# Fitting a Nanobody to a Helical Patch on a DUF7793 Domain

The target was a DUF7793 domain-containing protein from Bacteroidota. The site posed a mixed chemical problem. Its helices offered small and greasy side chains, among them Ile31, Ile35, Val70 and Ala72, but set them among charged and polar ones such as Asp28, Asn32, Glu36, Lys64 and Gln67. A binder had to bury the former without leaving the latter poorly matched.

The binder was a nanobody, a single antibody domain that makes most of its contacts through three loops, CDR1 to CDR3. Residues were numbered sequentially along each chain shown, not by an antibody scheme.

Target sequence: MDHKMWYDTDNDILCLEFTRDYLLEDVDPVINRSIELLEGKPYRQMMIFISKTAKVENRETREKTSQAFVTANIQDVAFVGGSAANRMIAKVMLKTGAVKTQGDFFKSKENGIQWLKSKR

Starting nanobody: QVQLVESGGGLVRPGGSLRLSCAASGSTSGILARGWYRQAPGKQRELVARILSFGSTYYADSVKGRFTISRDNAKNAVYLQMNSLKPEDTAVYYCNALANNGTYGQYWGQGTQVTVSS

A model of the two together, with the target as the first chain:
Amino acid sequence: MDHKMWYDTDNDILCLEFTRDYLLEDVDPVINRSIELLEGKPYRQMMIFISKTAKVENRETREKTSQAFVTANIQDVAFVGGSAANRMIAKVMLKTGAVKTQGDFFKSKENGIQWLKSKR
Amino acid sequence: QVQLVESGGGLVRPGGSLRLSCAASGSTSGILARGWYRQAPGKQRELVARILSFGSTYYADSVKGRFTISRDNAKNAVYLQMNSLKPEDTAVYYCNALANNGTYGQYWGQGTQVTVSS
Repeated sequence: MDHKMWYDTDNDILCLEFTRDYLLEDVDPVINRSIELLEGKPYRQMMIFISKTAKVENRETREKTSQAFVTANIQDVAFVGGSAANRMIAKVMLKTGAVKTQGDFFKSKENGIQWLKSKR
Repeated sequence: QVQLVESGGGLVRPGGSLRLSCAASGSTSGILARGWYRQAPGKQRELVARILSFGSTYYADSVKGRFTISRDNAKNAVYLQMNSLKPEDTAVYYCNALANNGTYGQYWGQGTQVTVSS
């Protein structure tokens, strides 16, 4: 998997940065890494950096991603950047009936961090 | 709330095969994922394979093409078929479940020893 994932120990946030389009084949590796990085951590919060040009592949990829948030018990997601189209796709994923995750969209990392901390 | 019991471990020669089994009991309706981890002496526990409730599977790179995770929903069981075993596969293998039965948590079996020796 060539997307970047890390745990921000200063802010206690799981981070994902898209380096290319998010494909169906990425869903399982991303979710398994998320489960590992969040083990023993104080919050269930994620920040996703969306490239302006990167896209989510298709409906099946979006549906599996929604299920993956449930499986990893991710409660809050801040999306940073991205095109208007990508932000709309993320809104649809968050409003799927199977997803209980709170989410919002930010132009800056700093605003995303402030929002996530306000949910604690 | 979820109890997991592994079986099928043992001693095998390099190139051999083993099949691990994990039966789940208790509050199994909330299970979101089942998996296998392993821990060799002096090393950290590592994920080997996972199967999600909707059927998707994941394998560590070190076992891809040699190990297969599967499940039997009627028996609440998962299996790990281990083929082409190598000495570096020697470890205690633990089955794992991620579940939300009102509270999200991980559940672990007691482990089963797999030893691959020449």

In the starting model, the binder's Leu32 (CDR1) lay against target Val70 and Thr71, while its Leu98 (CDR3) met Ile35. Binder Arg50 hydrogen-bonded to target Asn32, and binder Tyr37, in the framework, did the same with Glu36.

Every structure and every outcome here was computed; nothing was measured, and whether any of these designs binds is unknown. Each variant changed the current lead, meaning the best design so far, and a swap was kept only if it was predicted to improve on that lead.

## Y104F

The first variant replaced Tyr104, in CDR3, with phenylalanine, and was predicted to be damaging. The tyrosine had touched target Arg44, Ala72 and Asn73 and hydrogen-bonded to the backbone of Thr71. Phenylalanine keeps the ring but has no hydroxyl, so the lost hydrogen bond probably mattered. The model did not place the new side chain reliably. The starting design remained the lead.

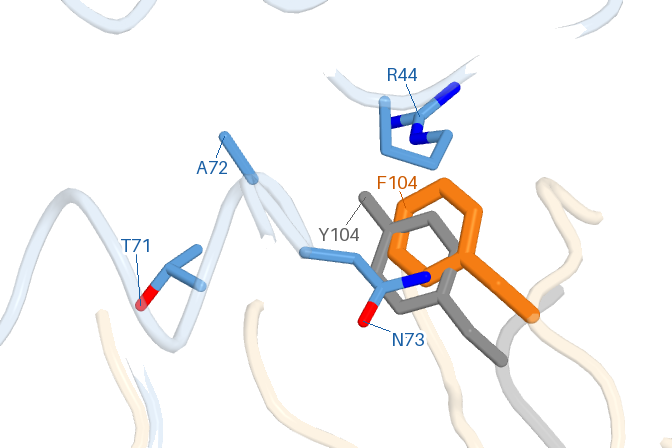
Y104F beside target residues Arg44, Thr71, Ala72 and Asn73, with the old side chain in gray, the new one in orange and the target in blue. Throughout, dashed lines are the polar contacts of just the one model drawn; some don't hold up in repeat predictions, and the text doesn't count them.

## Y104L

Leucine at the same CDR3 position was predicted to be strongly damaging, a larger loss than with phenylalanine. It offers neither the ring nor the hydroxyl that tyrosine had presented to Arg44, Thr71, Ala72 and Asn73 of the target. The likely inference is that the aromatic ring counted as well, although the variant's own contacts could not be read with confidence. The lead was unchanged.

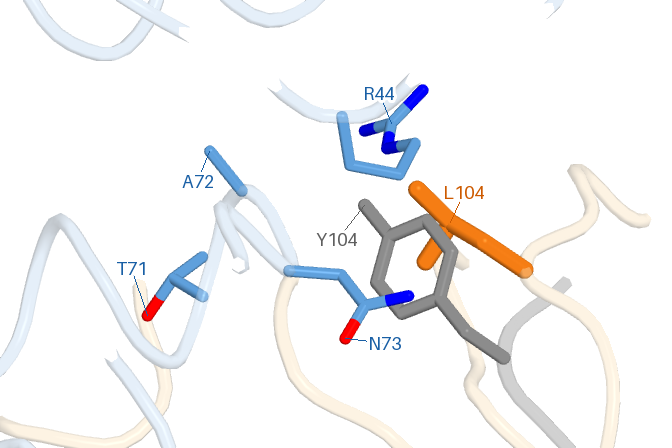
Y104L beside target residues Arg44, Thr71, Ala72 and Asn73.

## T57K

Next, Thr57 in CDR2 became lysine, and the swap was predicted to be tolerated, with essentially no change. Threonine had only grazed target Asp28, and lysine did no more. Opposite charges attract, but here the lysine probably sat too loosely against the aspartate to gain from it. With no improvement, the swap was not carried forward.

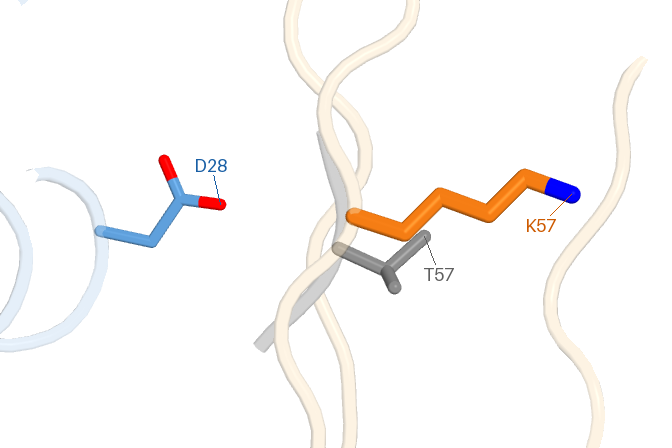
T57K beside target residue Asp28.

## L98T

At Leu98 in CDR3, threonine was predicted to be strongly damaging. The leucine had rested on target Ile35, one greasy side chain against another. Threonine is smaller and more polar, which probably suited that neighbor poorly. No dependable arrangement emerged for the new residue, and the lead kept its leucine.

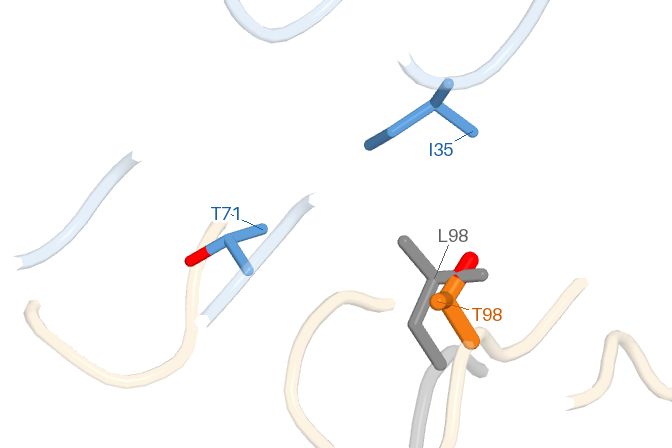
L98T beside target residues Ile35 and Thr71.

## N101L

The variant with leucine for Asn101, also in CDR3, was predicted to be damaging. Asn101 had made no lasting contact with the target, and the leucine was not placed with confidence. The contacts therefore do not explain the loss. The lead stayed as it was.

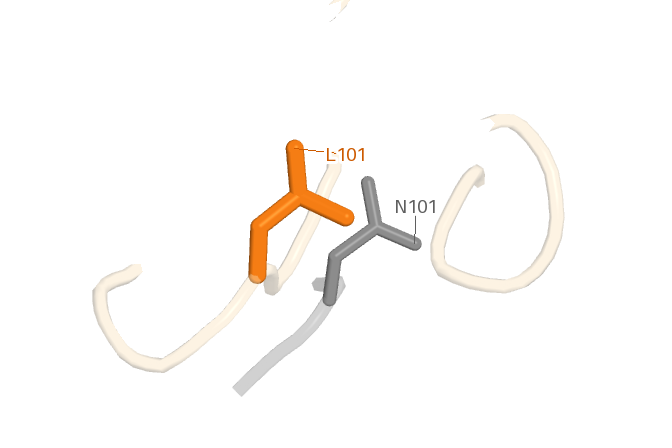
N101L, with no target residue close enough to be drawn.

## L98W

Tryptophan was then tried at Leu98, and it too was predicted to be damaging, though less severely than threonine. It is greasy enough for target Ile35 but much bulkier than leucine, so space was probably the difficulty. The modelled position of the tryptophan was uncertain. Leu98 stayed in the lead.

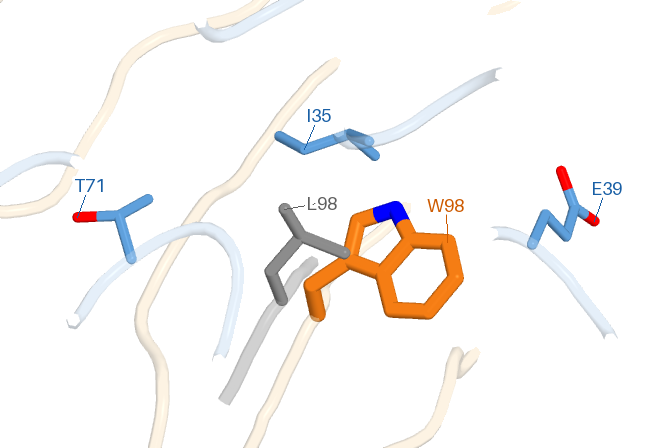
L98W beside target residues Ile35, Glu39 and Thr71.

## L32F

In CDR1, phenylalanine for Leu32 was predicted to be strongly damaging. Leucine had nestled against target Val70 and Thr71. Phenylalanine is also nonpolar, so greasiness alone was not enough; its larger, flat ring may have fitted this spot badly. How it would sit was not resolved, and the lead was retained.

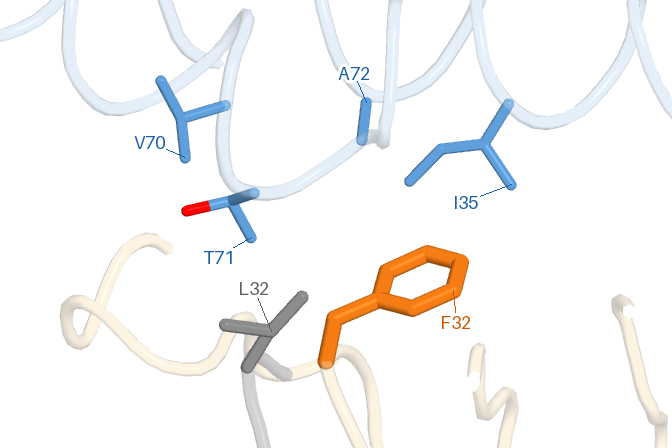
L32F beside target residues Ile35, Val70, Thr71 and Ala72.

## A33F

The neighboring CDR1 residue, Ala33, was also changed to phenylalanine, and this swap was predicted to be strongly damaging. Alanine had made only passing contact with target Thr71. A far larger side chain probably could not be accommodated so close to the target, although its placement was unreliable. Ala33 was kept.

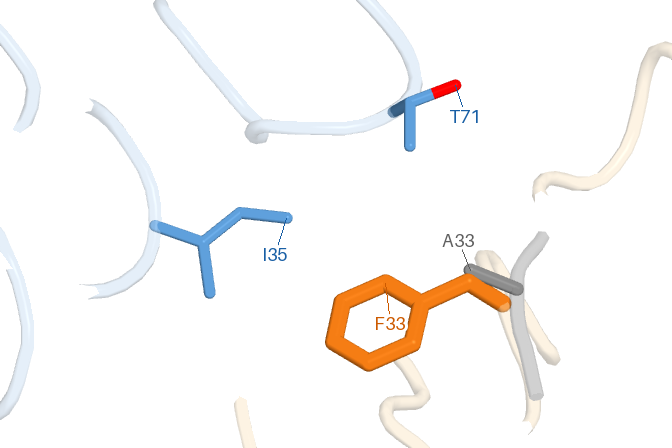
A33F beside target residues Ile35 and Thr71.

## T57L

Back in CDR2, leucine at Thr57 was predicted to be tolerated, about level with the lead. As before, the residue did little more than brush target Asp28. Positive lysine and greasy leucine had given the same result, which suggests that side-chain chemistry mattered little at this edge. The lead did not change.

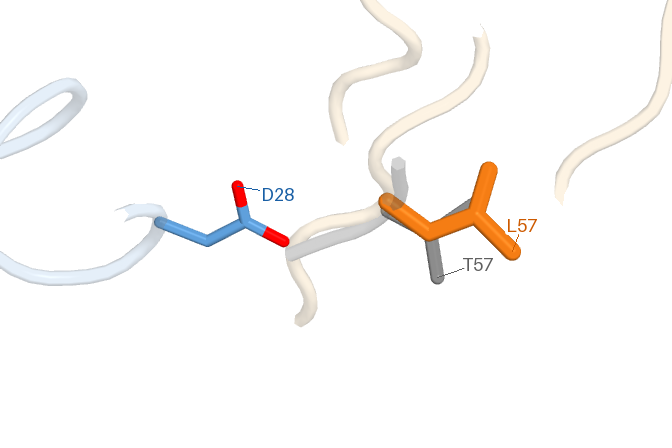
T57L beside target residue Asp28.

## Y104S

Serine at Tyr104 was predicted to be strongly damaging. It retains a hydroxyl but on a tiny side chain, without the ring that had covered target Arg44, Ala72 and Asn73. Alongside the phenylalanine result, this suggests that ring and hydroxyl worked together in the starting design. Serine's own contacts were not confidently modelled, and Tyr104 stayed.

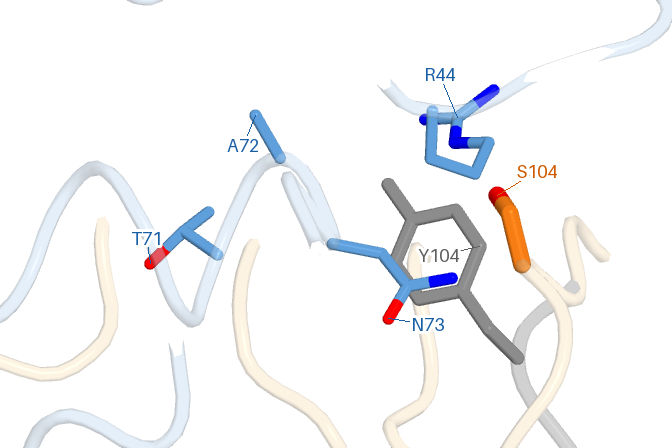
Y104S beside target residues Arg44, Thr71, Ala72 and Asn73, with the variant laid onto the earlier design's pose.

## F54I

Isoleucine for Phe54 in CDR2 was predicted to be tolerated, with no clear change. Phenylalanine had lain across target Lys64 and Gln67; isoleucine kept Gln67 and gave up Lys64. Both side chains are nonpolar, which may be why the smaller one served about equally well. The lead kept its phenylalanine.

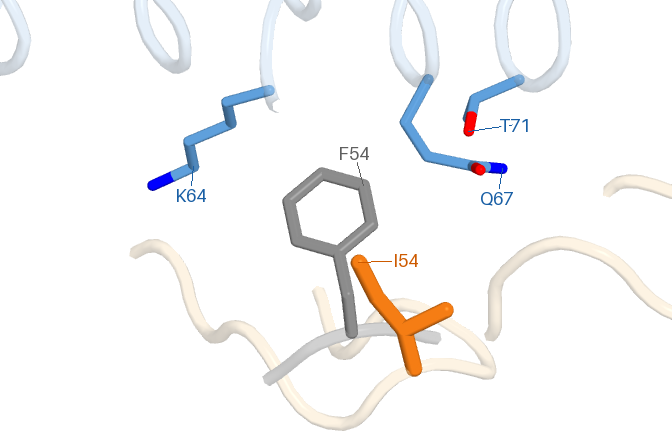
F54I beside target residues Lys64, Gln67 and Thr71.

## S53I

Isoleucine for Ser53, in CDR2, was predicted to be strongly advantageous. Serine had made no stable contact, whereas isoleucine settled on target Gln67 and Thr71. The whole pose also shifted: binder Leu32 now reached target Ile31, Ile35 and Ala72, while Leu47 left Asn32, and the hydrogen bonds from Ser56 to Lys64 and from Tyr104 to the backbone of Thr71 disappeared. Greater nonpolar burial probably outweighed those losses. The swap was carried forward into a new lead.

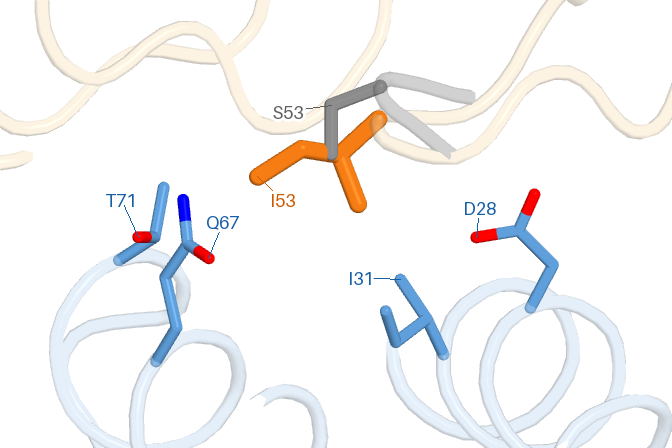
S53I beside target residues Asp28, Ile31, Gln67 and Thr71, with the old binder laid onto the new pose.

## L52I

On that lead, Leu52 in CDR2 was changed to isoleucine, a swap predicted to be advantageous, by a smaller margin than the last. Both residues touched target Asp28, Ile31 and Asn32, so the contacts do not account for the gain. The two side chains are equally greasy and differ only in branching, so a subtle difference in fit is possible. Isoleucine joined the lead alongside Ile53.

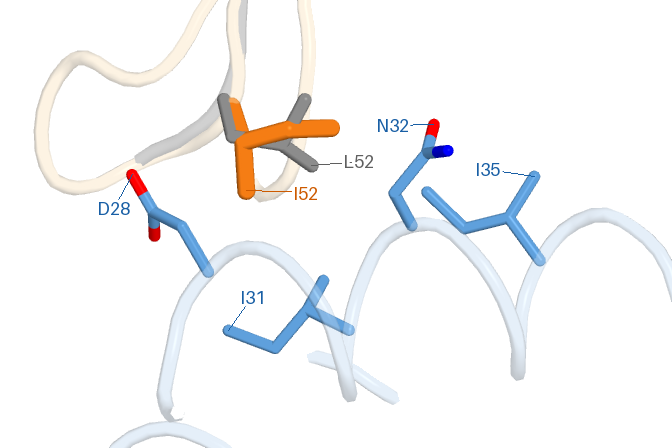
L52I beside target residues Asp28, Ile31, Asn32 and Ile35.

## I53Y

Tyrosine in place of the newly added Ile53 was predicted to be strongly damaging. On paper it gained, touching target Ile31 and Ala68 as well as Thr71, and hydrogen-bonding to Thr71. Yet the binder's Phe54 lost its hold on Ile31 and Gln67. The bulkier tyrosine had probably displaced its neighbor. Ile53 was retained.

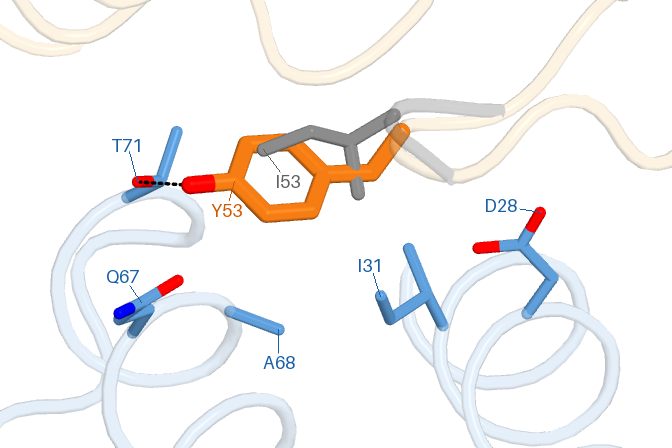
I53Y beside target residues Asp28, Ile31, Gln67, Ala68 and Thr71.

## N100D

Aspartate for Asn100, in CDR3, was predicted to be strongly damaging. The asparagine side chain had hydrogen-bonded to the backbone of target Val70 and rested on Thr71; aspartate only skimmed Asn73. The pose moved, and binder Leu32 and Ile53 lost contacts too. A negative charge was probably a poor substitute for a neutral amide here. The lead held.

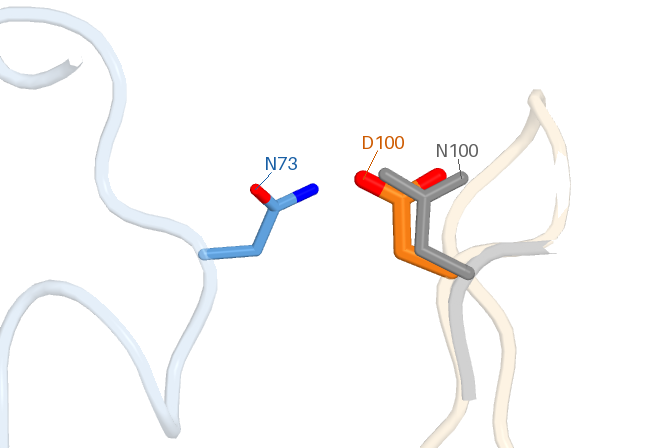
N100D beside target residue Asn73, with the old binder laid onto the new pose.

## L32V

Valine at Leu32 was predicted to be strongly damaging. In the current lead, leucine touched target Ile31, Ile35, Thr71 and Ala72; valine kept only Thr71. It is just as nonpolar but shorter, so it probably could not fill the same space. Leucine stayed.

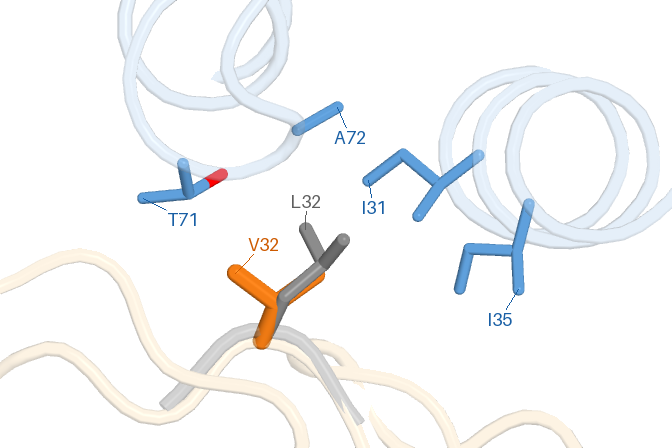
L32V beside target residues Ile31, Ile35, Thr71 and Ala72.

## Y58T

Threonine for Tyr58, in CDR2, was predicted to be strongly damaging. Tyrosine had lain against target Asn32. Threonine still touched it and added hydrogen bonds to Asp28 and Asn32, but the pose shifted and binder Leu32 came away from Ile31, Ile35 and Ala72. The new polar contacts probably did not make up for the lost ring and nonpolar burial. The swap was not kept.

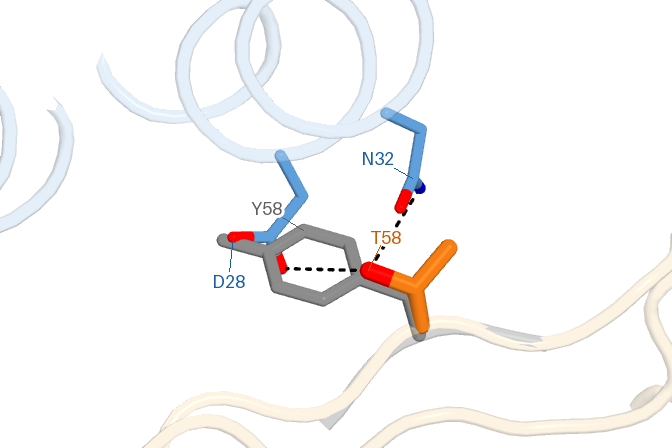
Y58T beside target residues Asp28 and Asn32, with the old binder laid onto the new pose.

## The best design

The best design overall was the starting nanobody carrying S53I/L52I, and its predicted binding was far stronger than at the start.

Final nanobody: QVQLVESGGGLVRPGGSLRLSCAASGSTSGILARGWYRQAPGKQRELVARIIIFGSTYYADSVKGRFTISRDNAKNAVYLQMNSLKPEDTAVYYCNALANNGTYGQYWGQGTQVTVSS

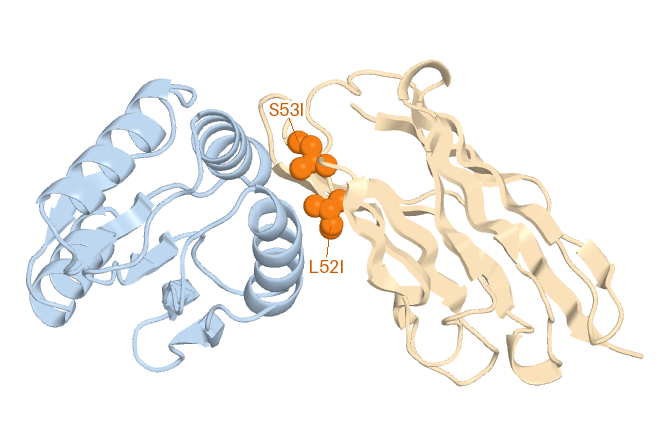
The whole final complex, with the target in pale blue, the binder in pale orange, and the swapped side chains Ile52 and Ile53 as orange spheres.

## What this target wants from a binder

The predictions favored a greasy center of carefully chosen size. At position 32, leucine outdid both bulkier phenylalanine and shorter valine; at 98, it outdid polar threonine and oversized tryptophan. Position 53 favored isoleucine over small, polar serine and over larger tyrosine, even though tyrosine made more contacts of its own. Position 52 favored isoleucine over leucine, for reasons the contacts leave open.

Around that center, specific polar and aromatic groups appeared to matter. Position 100 favored a neutral asparagine over a negative aspartate, and position 58 favored tyrosine over threonine. Position 104 favored tyrosine over every replacement tried. Those tests came before the pose shifted and its hydrogen bond was lost, so the hydroxyl's value in the final design is less certain than the ring's contacts.

Some positions were more forgiving. Position 57 accepted lysine or leucine without benefit, and 54 accepted isoleucine in the starting design, though Phe54 touched more of the target in the final one and was not retested there. In the final model, binder Arg50 also hydrogen-bonded to target Asn32, and Ser56 to Asp28, but neither was tested by a swap.

The predictions disfavored crowding position 33 with a large ring and placing leucine at 101. They also counseled against judging a swap by its own new contacts alone: I53Y and Y58T both gained hydrogen bonds while neighboring residues lost their grip.